Engineer: The target is an NlpC/P60 domain-containing protein from Streptosporangiales: MVTSAATIGASLLVAGPVQAAAAPQQAATVSALTSVSKARAAKQKSRANYAVRYAYKQIGDPYRYGGTGPGSWDCSGLAGGSWRKAGVKLPRTTQQIYRAVKFKVSWKGAVAGDLLFFYGGKSHMGIYVGNGYMIHAPGSGRRVKKVKLNSYYKRNFSGAVRPGY

The starting minibinder is: QQDSQDDLAELMQLAKQLYQQLRQNRGGSSDDSRRLEQLFRDFKKNGHITEEDFDEMMALLKKFAQ

The predicted pose of the binder on its target:
Amino acid sequence: MVTSAATIGASLLVAGPVQAAAAPQQAATVSALTSVSKARAAKQKSRANYAVRYAYKQIGDPYRYGGTGPGSWDCSGLAGGSWRKAGVKLPRTTQQIYRAVKFKVSWKGAVAGDLLFFYGGKSHMGIYVGNGYMIHAPGSGRRVKKVKLNSYYKRNFSGAVRPGY
Amino acid sequence: QQDSQDDLAELMQLAKQLYQQLRQNRGGSSDDSRRLEQLFRDFKKNGHITEEDFDEMMALLKKFAQ
Repeated sequence: MVTSAATIGASLLVAGPVQAAAAPQQAATVSALTSVSKARAAKQKSRANYAVRYAYKQIGDPYRYGGTGPGSWDCSGLAGGSWRKAGVKLPRTTQQIYRAVKFKVSWKGAVAGDLLFFYGGKSHMGIYVGNGYMIHAPGSGRRVKKVKLNSYYKRNFSGAVRPGY
Repeated sequence: QQDSQDDLAELMQLAKQLYQQLRQNRGGSSDDSRRLEQLFRDFKKNGHITEEDFDEMMALLKKFAQ
């Protein structure tokens, strides 16, 4: 009954030493936690890359209120659909996604795949794709597009989350 | 919820258990202990954690292990 976190380091199999092993065991346990955290981050990054690539493929699709694809999207439908294709199930609405994703991120700390939220009610969102850009479904009569995150977006930013972490 | 199956919550629980083991040592200051306990309480209360707080948690745990 070894936990998966402990088995990644396999440090529990170094039994036999006496008292001195307790201190190396504690250091190994912190090291094992760090290794598990890094492995989870790597898996998350792989999924984030997939979600970003999926979102890029939707550029040009029309916006549709209530749209969850294929071929047309609203803002949370695109973000949620992209991450669902990457293996991370998210709720339907912008506000529900923000509440459900437990790993919160600052504007400065955002990396590709992170979901950015805008306005006081978090009524809009997009997928950050790095280098100061996001992909979003901007609204009725418009199409999925990549936009630069200029001062307007920074001023209206209201939170970010990292799915799948 | 499959692959992410509350994985963050499991990591936070493991971190808390590790902290409880380590605090029996004389590592770290009382301020460090209070900060870590605050982070664990905040996560239990709010159900989420910021990247900055997560990184701080990991750094403080490392400090206690020295």

Analyst: All structures and binding effects here are computed, not measured, and may be mistaken.

Engineer: Is the A15P and L61V mutant a stronger binder, a weaker one, or unchanged?

Analyst: Much weaker, by prediction. In the starting binder, A15 in helix 1 grazes target L33, and L61 in helix 3 grazes target V30 and L33. The mutant has no reliable pose. Proline may disrupt helix 1, though its effect can't be separated from valine's.

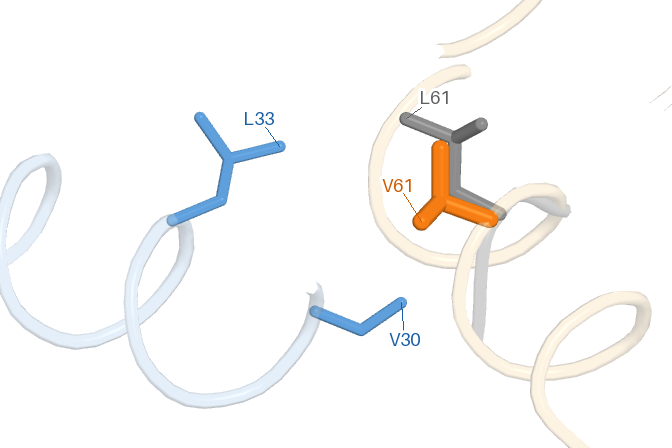
L61V overlaid on the earlier pose near target V30 and L33, with the old side chain gray, the new one orange and target residues blue. In every panel, a dashed line is a polar contact in that particular model; only those that persist from model to model count as bonds in the text.

Engineer: Does pairing L11W with G47W gain or lose affinity?

Analyst: It loses a great deal of predicted affinity. Binder L11 rests against target L33, while G47, in a binder loop, skims target K102. Two bulky tryptophans may not fit, but the mutant's placement is too uncertain to tell.

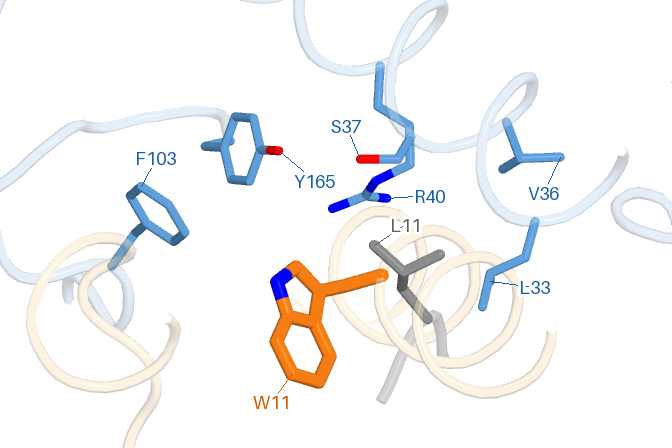
L11W overlaid on the earlier pose near target L33, V36, S37 and R40.

Engineer: Do I49E and M58I improve complementarity?

Analyst: No, predicted binding worsens sharply, leaving no dependable pose. Binder I49 makes backbone hydrogen bonds with target K102 and K104 and lies against F103. Binder M58 meets target L33 and T34. A charge beside that aromatic ring, or a branched replacement for flexible methionine, could spoil the packing.

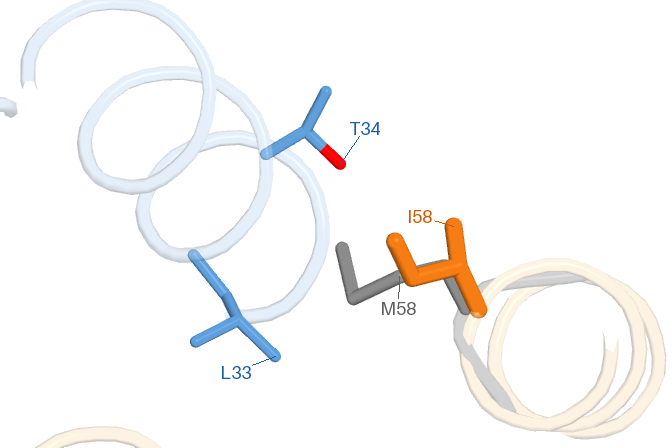
M58I overlaid on the earlier pose beside target L33 and T34.

Engineer: Would Q2V with I49N strengthen the grip?

Analyst: No, the modelled grip is far weaker, and the mutant can't be placed with confidence. Binder Q2 only brushes target K89, so I suspect the loss of hydrophobic isoleucine against target F103.

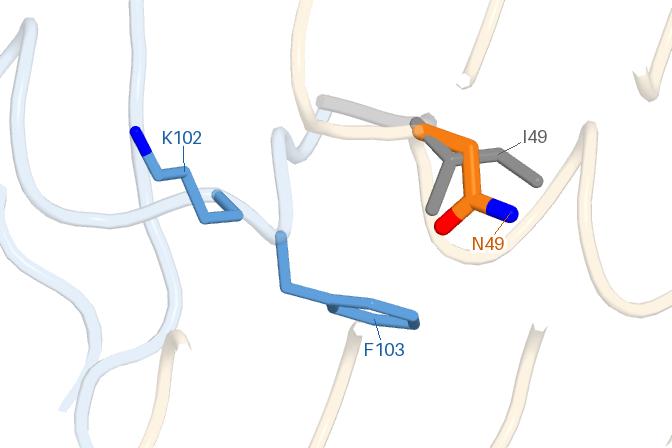
I49N overlaid on the earlier pose beside target K102 and F103.

Engineer: Suppose I introduce F43Y and D55E. What happens to binding?

Analyst: Predicted binding increases, making this the best design so far. Neither binder position, 43 in helix 2 or 55 in helix 3, touches the target consistently before or after, so the contacts don't explain the gain.

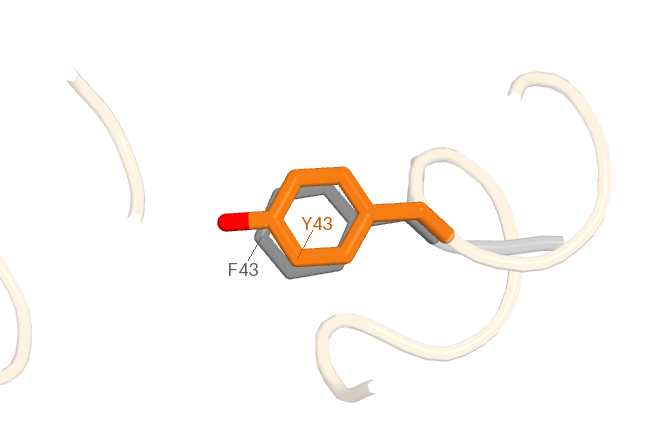
F43Y, with no target residue close enough to draw.

Engineer: On top of those, where do D7E and Y19F fall: stronger, weaker or unchanged?

Analyst: Stronger in the prediction, and both carry forward. In helix 1, E7 keeps the salt bridge to target R40 but drops aspartate's packing and backbone hydrogen bond there. Binder position 19 has no lasting contact either way.

Elsewhere, binder Q1 gains a backbone hydrogen bond with target K89 and contacts with L90 and V101, while binder L11 and F54 lose target R40 and Y165, respectively. Anchoring the N-terminus may help, but neither mutation can take sole credit.

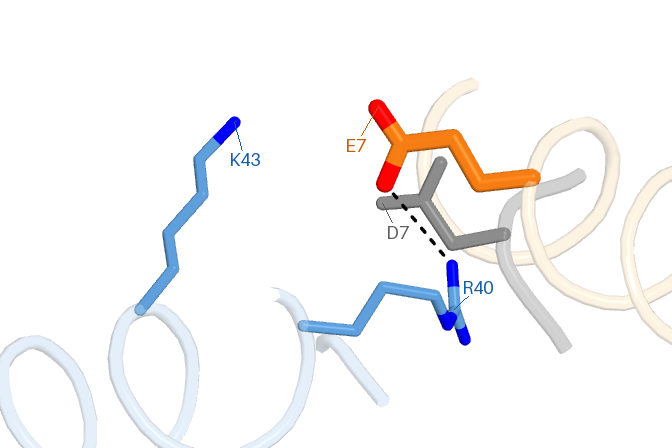
D7E beside target R40 and K43.

Engineer: Against that design, is affinity gained or lost with L11I and F54D?

Analyst: Computed affinity falls steeply, and no credible pose emerges. Binder L11 lies along target L33, V36 and S37, and F54 in helix 3 meets target F103. Exchanging an aromatic ring for a small charged group probably costs hydrophobic packing, though isoleucine may contribute.

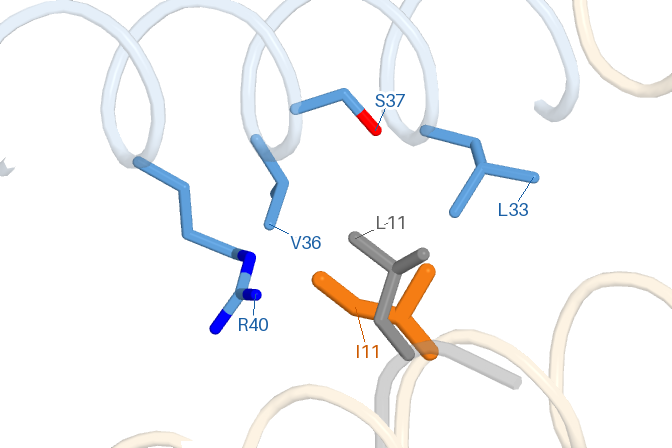
L11I among target L33, V36, S37 and R40.

Engineer: Does the interface fit better with E51V and M58V?

Analyst: No, binding is predicted to worsen. In helix 3, V51 keeps glutamate's contact with target F103 and backbone bond with K104, adding R162 and Y165. However, V58 only grazes target L33, where methionine packs, and binder Q1 and S4 lose hydrogen bonds to target G164. Shortening residue 58 may be the cost.

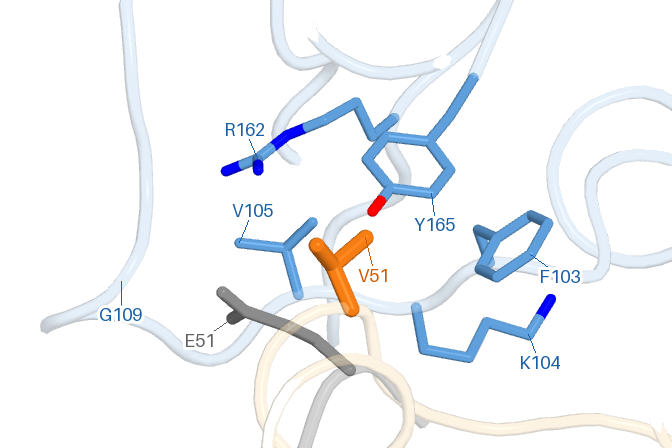
E51V near target F103, K104, R162 and Y165.

Engineer: What happens if I make A15L and E51M?

Analyst: Expected binding decreases greatly. M51 retains glutamate's contacts and also reaches target R162 and Y165. Yet L15 touches target L33 less than alanine does, and binder Q1 slips off target L90 and V101. Extra bulk at 15 might displace helix 1.

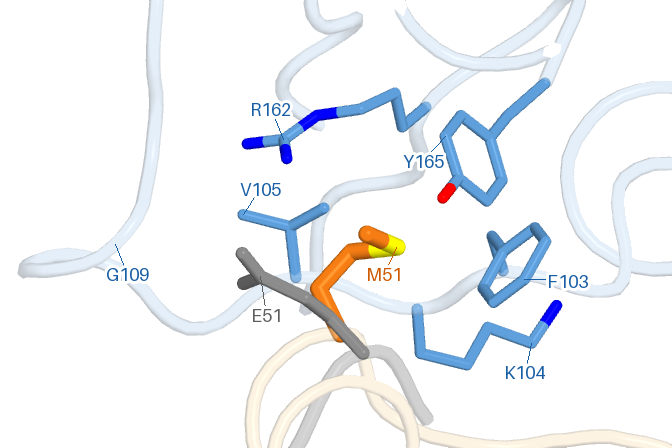
E51M near target F103, K104, R162 and Y165.

Engineer: Would L8Y and Q21F tighten the binder's hold?

Analyst: No, the predicted hold is much weaker, with no trustworthy pose. In helix 1, L8 lightly touches target R40, K102, F103 and Y165, while Q21 has no regular partner. Tyrosine may be too large for the space around position 8.

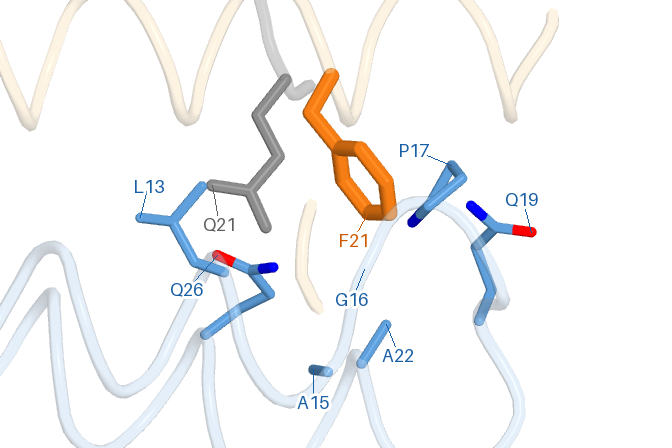
Q21F near target L13, P17, Q19 and Q26.

Engineer: How would you class Q1R with L8A: stronger, weaker or unchanged?

Analyst: Far weaker, as modelled, and its placement is uncertain. Binder Q1 hydrogen-bonds to the backbone of target K89 and G164 and nestles against L90 and V101. Arginine might disturb that arrangement, or alanine might leave a gap where binder L8 makes its light contacts.

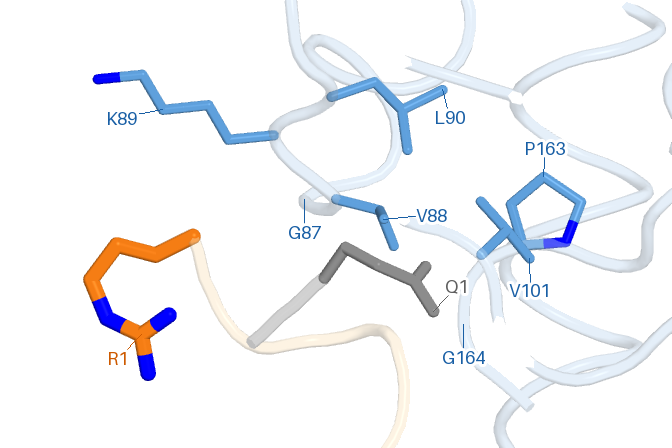
Q1R overlaid on the earlier pose near target K89, L90, V101 and G164.

Engineer: Does the Q1E and I49W mutant gain or lose affinity?

Analyst: It is predicted to lose heavily. E1 preserves glutamine's contacts. W49 keeps target F103 and K104 but loses isoleucine's backbone bond with K102, suggesting that a large ring interferes with pairing along the target strand.

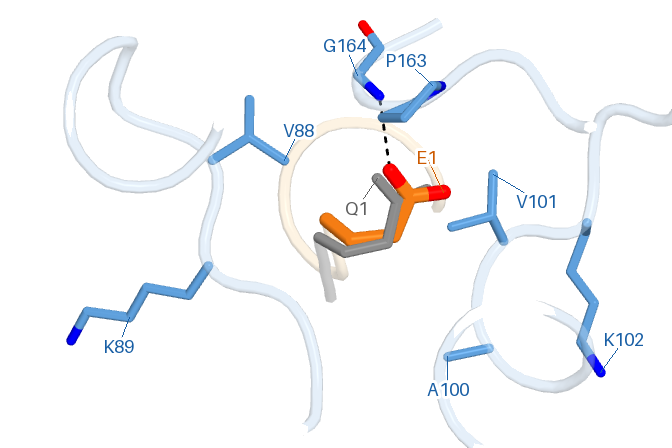
Q1E near target K89, V101 and G164.

Engineer: Do Q5N and E51V improve complementarity?

Analyst: Yes, predicted binding improves, and both join the best design so far. In helix 1, Q5 simply leans on target K102, whereas N5 also hydrogen-bonds to the backbone of target A100 and K102. V51 keeps target F103 and K104 and adds packing against R162.

Binder N25 also gains a hydrogen bond to target Q26. The shorter amide at 5 seems well placed, but since E51V also appears in a weaker mutant, its own contribution is unclear.

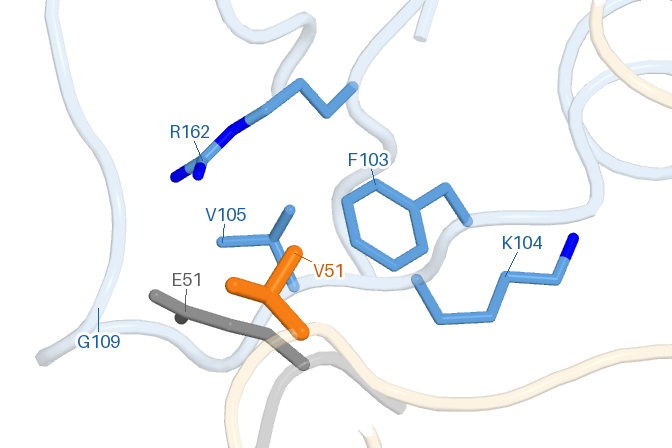
E51V beside target F103, K104 and R162.

Engineer: Would G47Q with I49K give a firmer grip?

Analyst: No, the computed grip weakens greatly. Q47 skims target K102 as glycine does, and K49 keeps both backbone bonds and contact with target F103. But the binder shifts: its D3 forms salt bridges with target K43 and R47, while its Q1 leaves target K89, L90 and V101. A positive charge may be unwelcome near target K102 and K104.

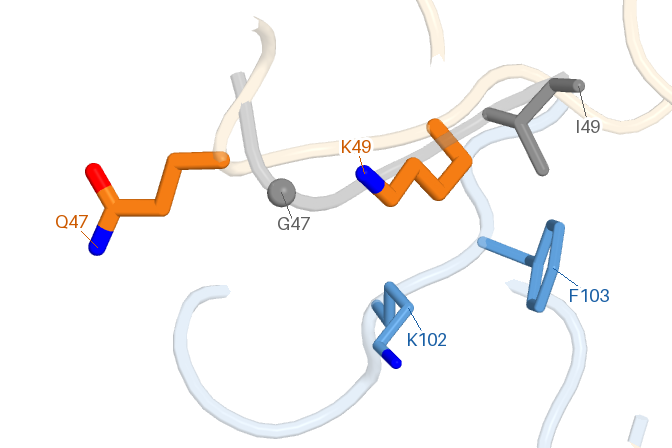
I49K and G47Q beside target K102 and F103.

Engineer: Say I introduce D3E and F64L. How does binding respond?

Analyst: Predicted binding stays about the same, so neither is kept. Binder positions 3 in helix 1 and 64 in helix 3 have no persistent target contact with either side chain.

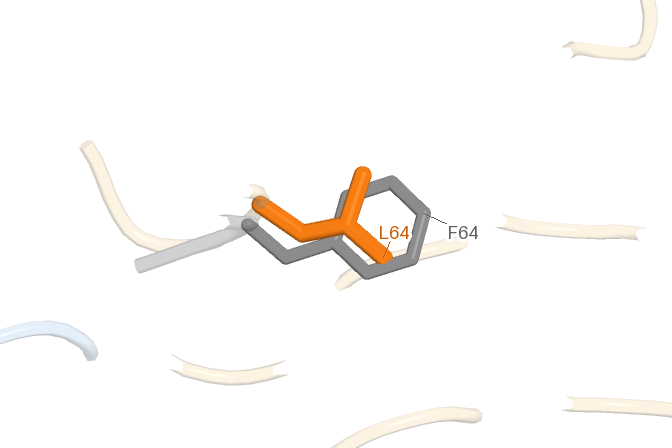
F64L, with no target residue near enough to show.

Engineer: Is L11T with H48W stronger, weaker or unchanged?

Analyst: Essentially unchanged in the prediction, and neither carries forward. Binder L11 now rests on target R40, whereas T11 only brushes target L33. In the binder's loop, W48 lies against target K102 and K104 just as histidine does. Both may be tolerated, or their effects may cancel.

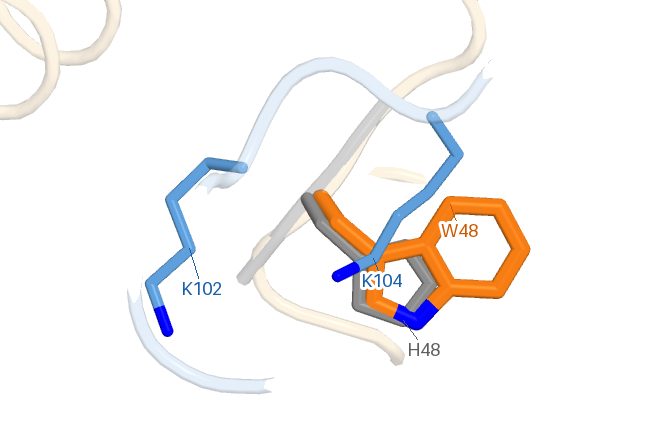
H48W beside target K102 and K104.

Engineer: Which design is best overall?

Analyst: The one carrying Q5N, D7E, Y19F, F43Y, E51V and D55E, which has a confidently modelled interface and is predicted to bind far better than the start: QQDSNDELAELMQLAKQLFQQLRQNRGGSSDDSRRLEQLFRDYKKNGHITVEDFEEMMALLKKFAQ

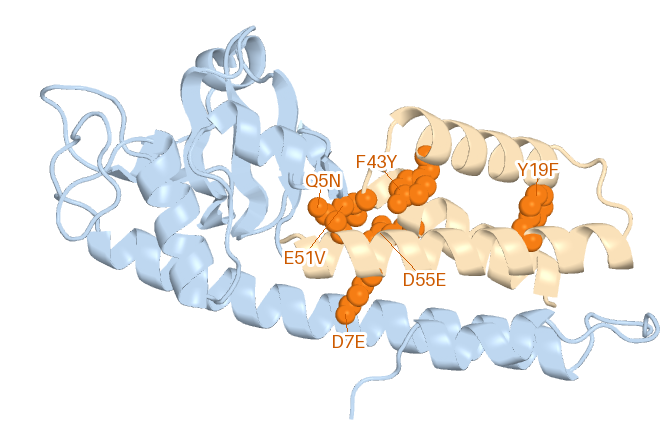
The final complex, with the target pale blue, the binder pale orange and side chains that differ from the start as orange spheres.

Engineer: What does this target want from a binder?

Analyst: The predictions favor backbone pairing from binder 49 and 51 to target K102 and K104, with hydrophobic I49, V51 and F54 around target F103. They also favor polar anchors: binder Q1, S4 and N5 bonding to target backbone, and an acid at 7 facing target R40. Nonpolar binder L14, L18, L22 and M58 cover the target's helices.

Above all, they favor keeping isoleucine at 49, since mutants with charged, polar or bulky replacements all fare far worse. They also discourage proline or leucine at 15, aspartate at 54, beta-branched residues at 58, and replacing L8 or G47. Because the mutations come in pairs, each of these preferences remains an inference.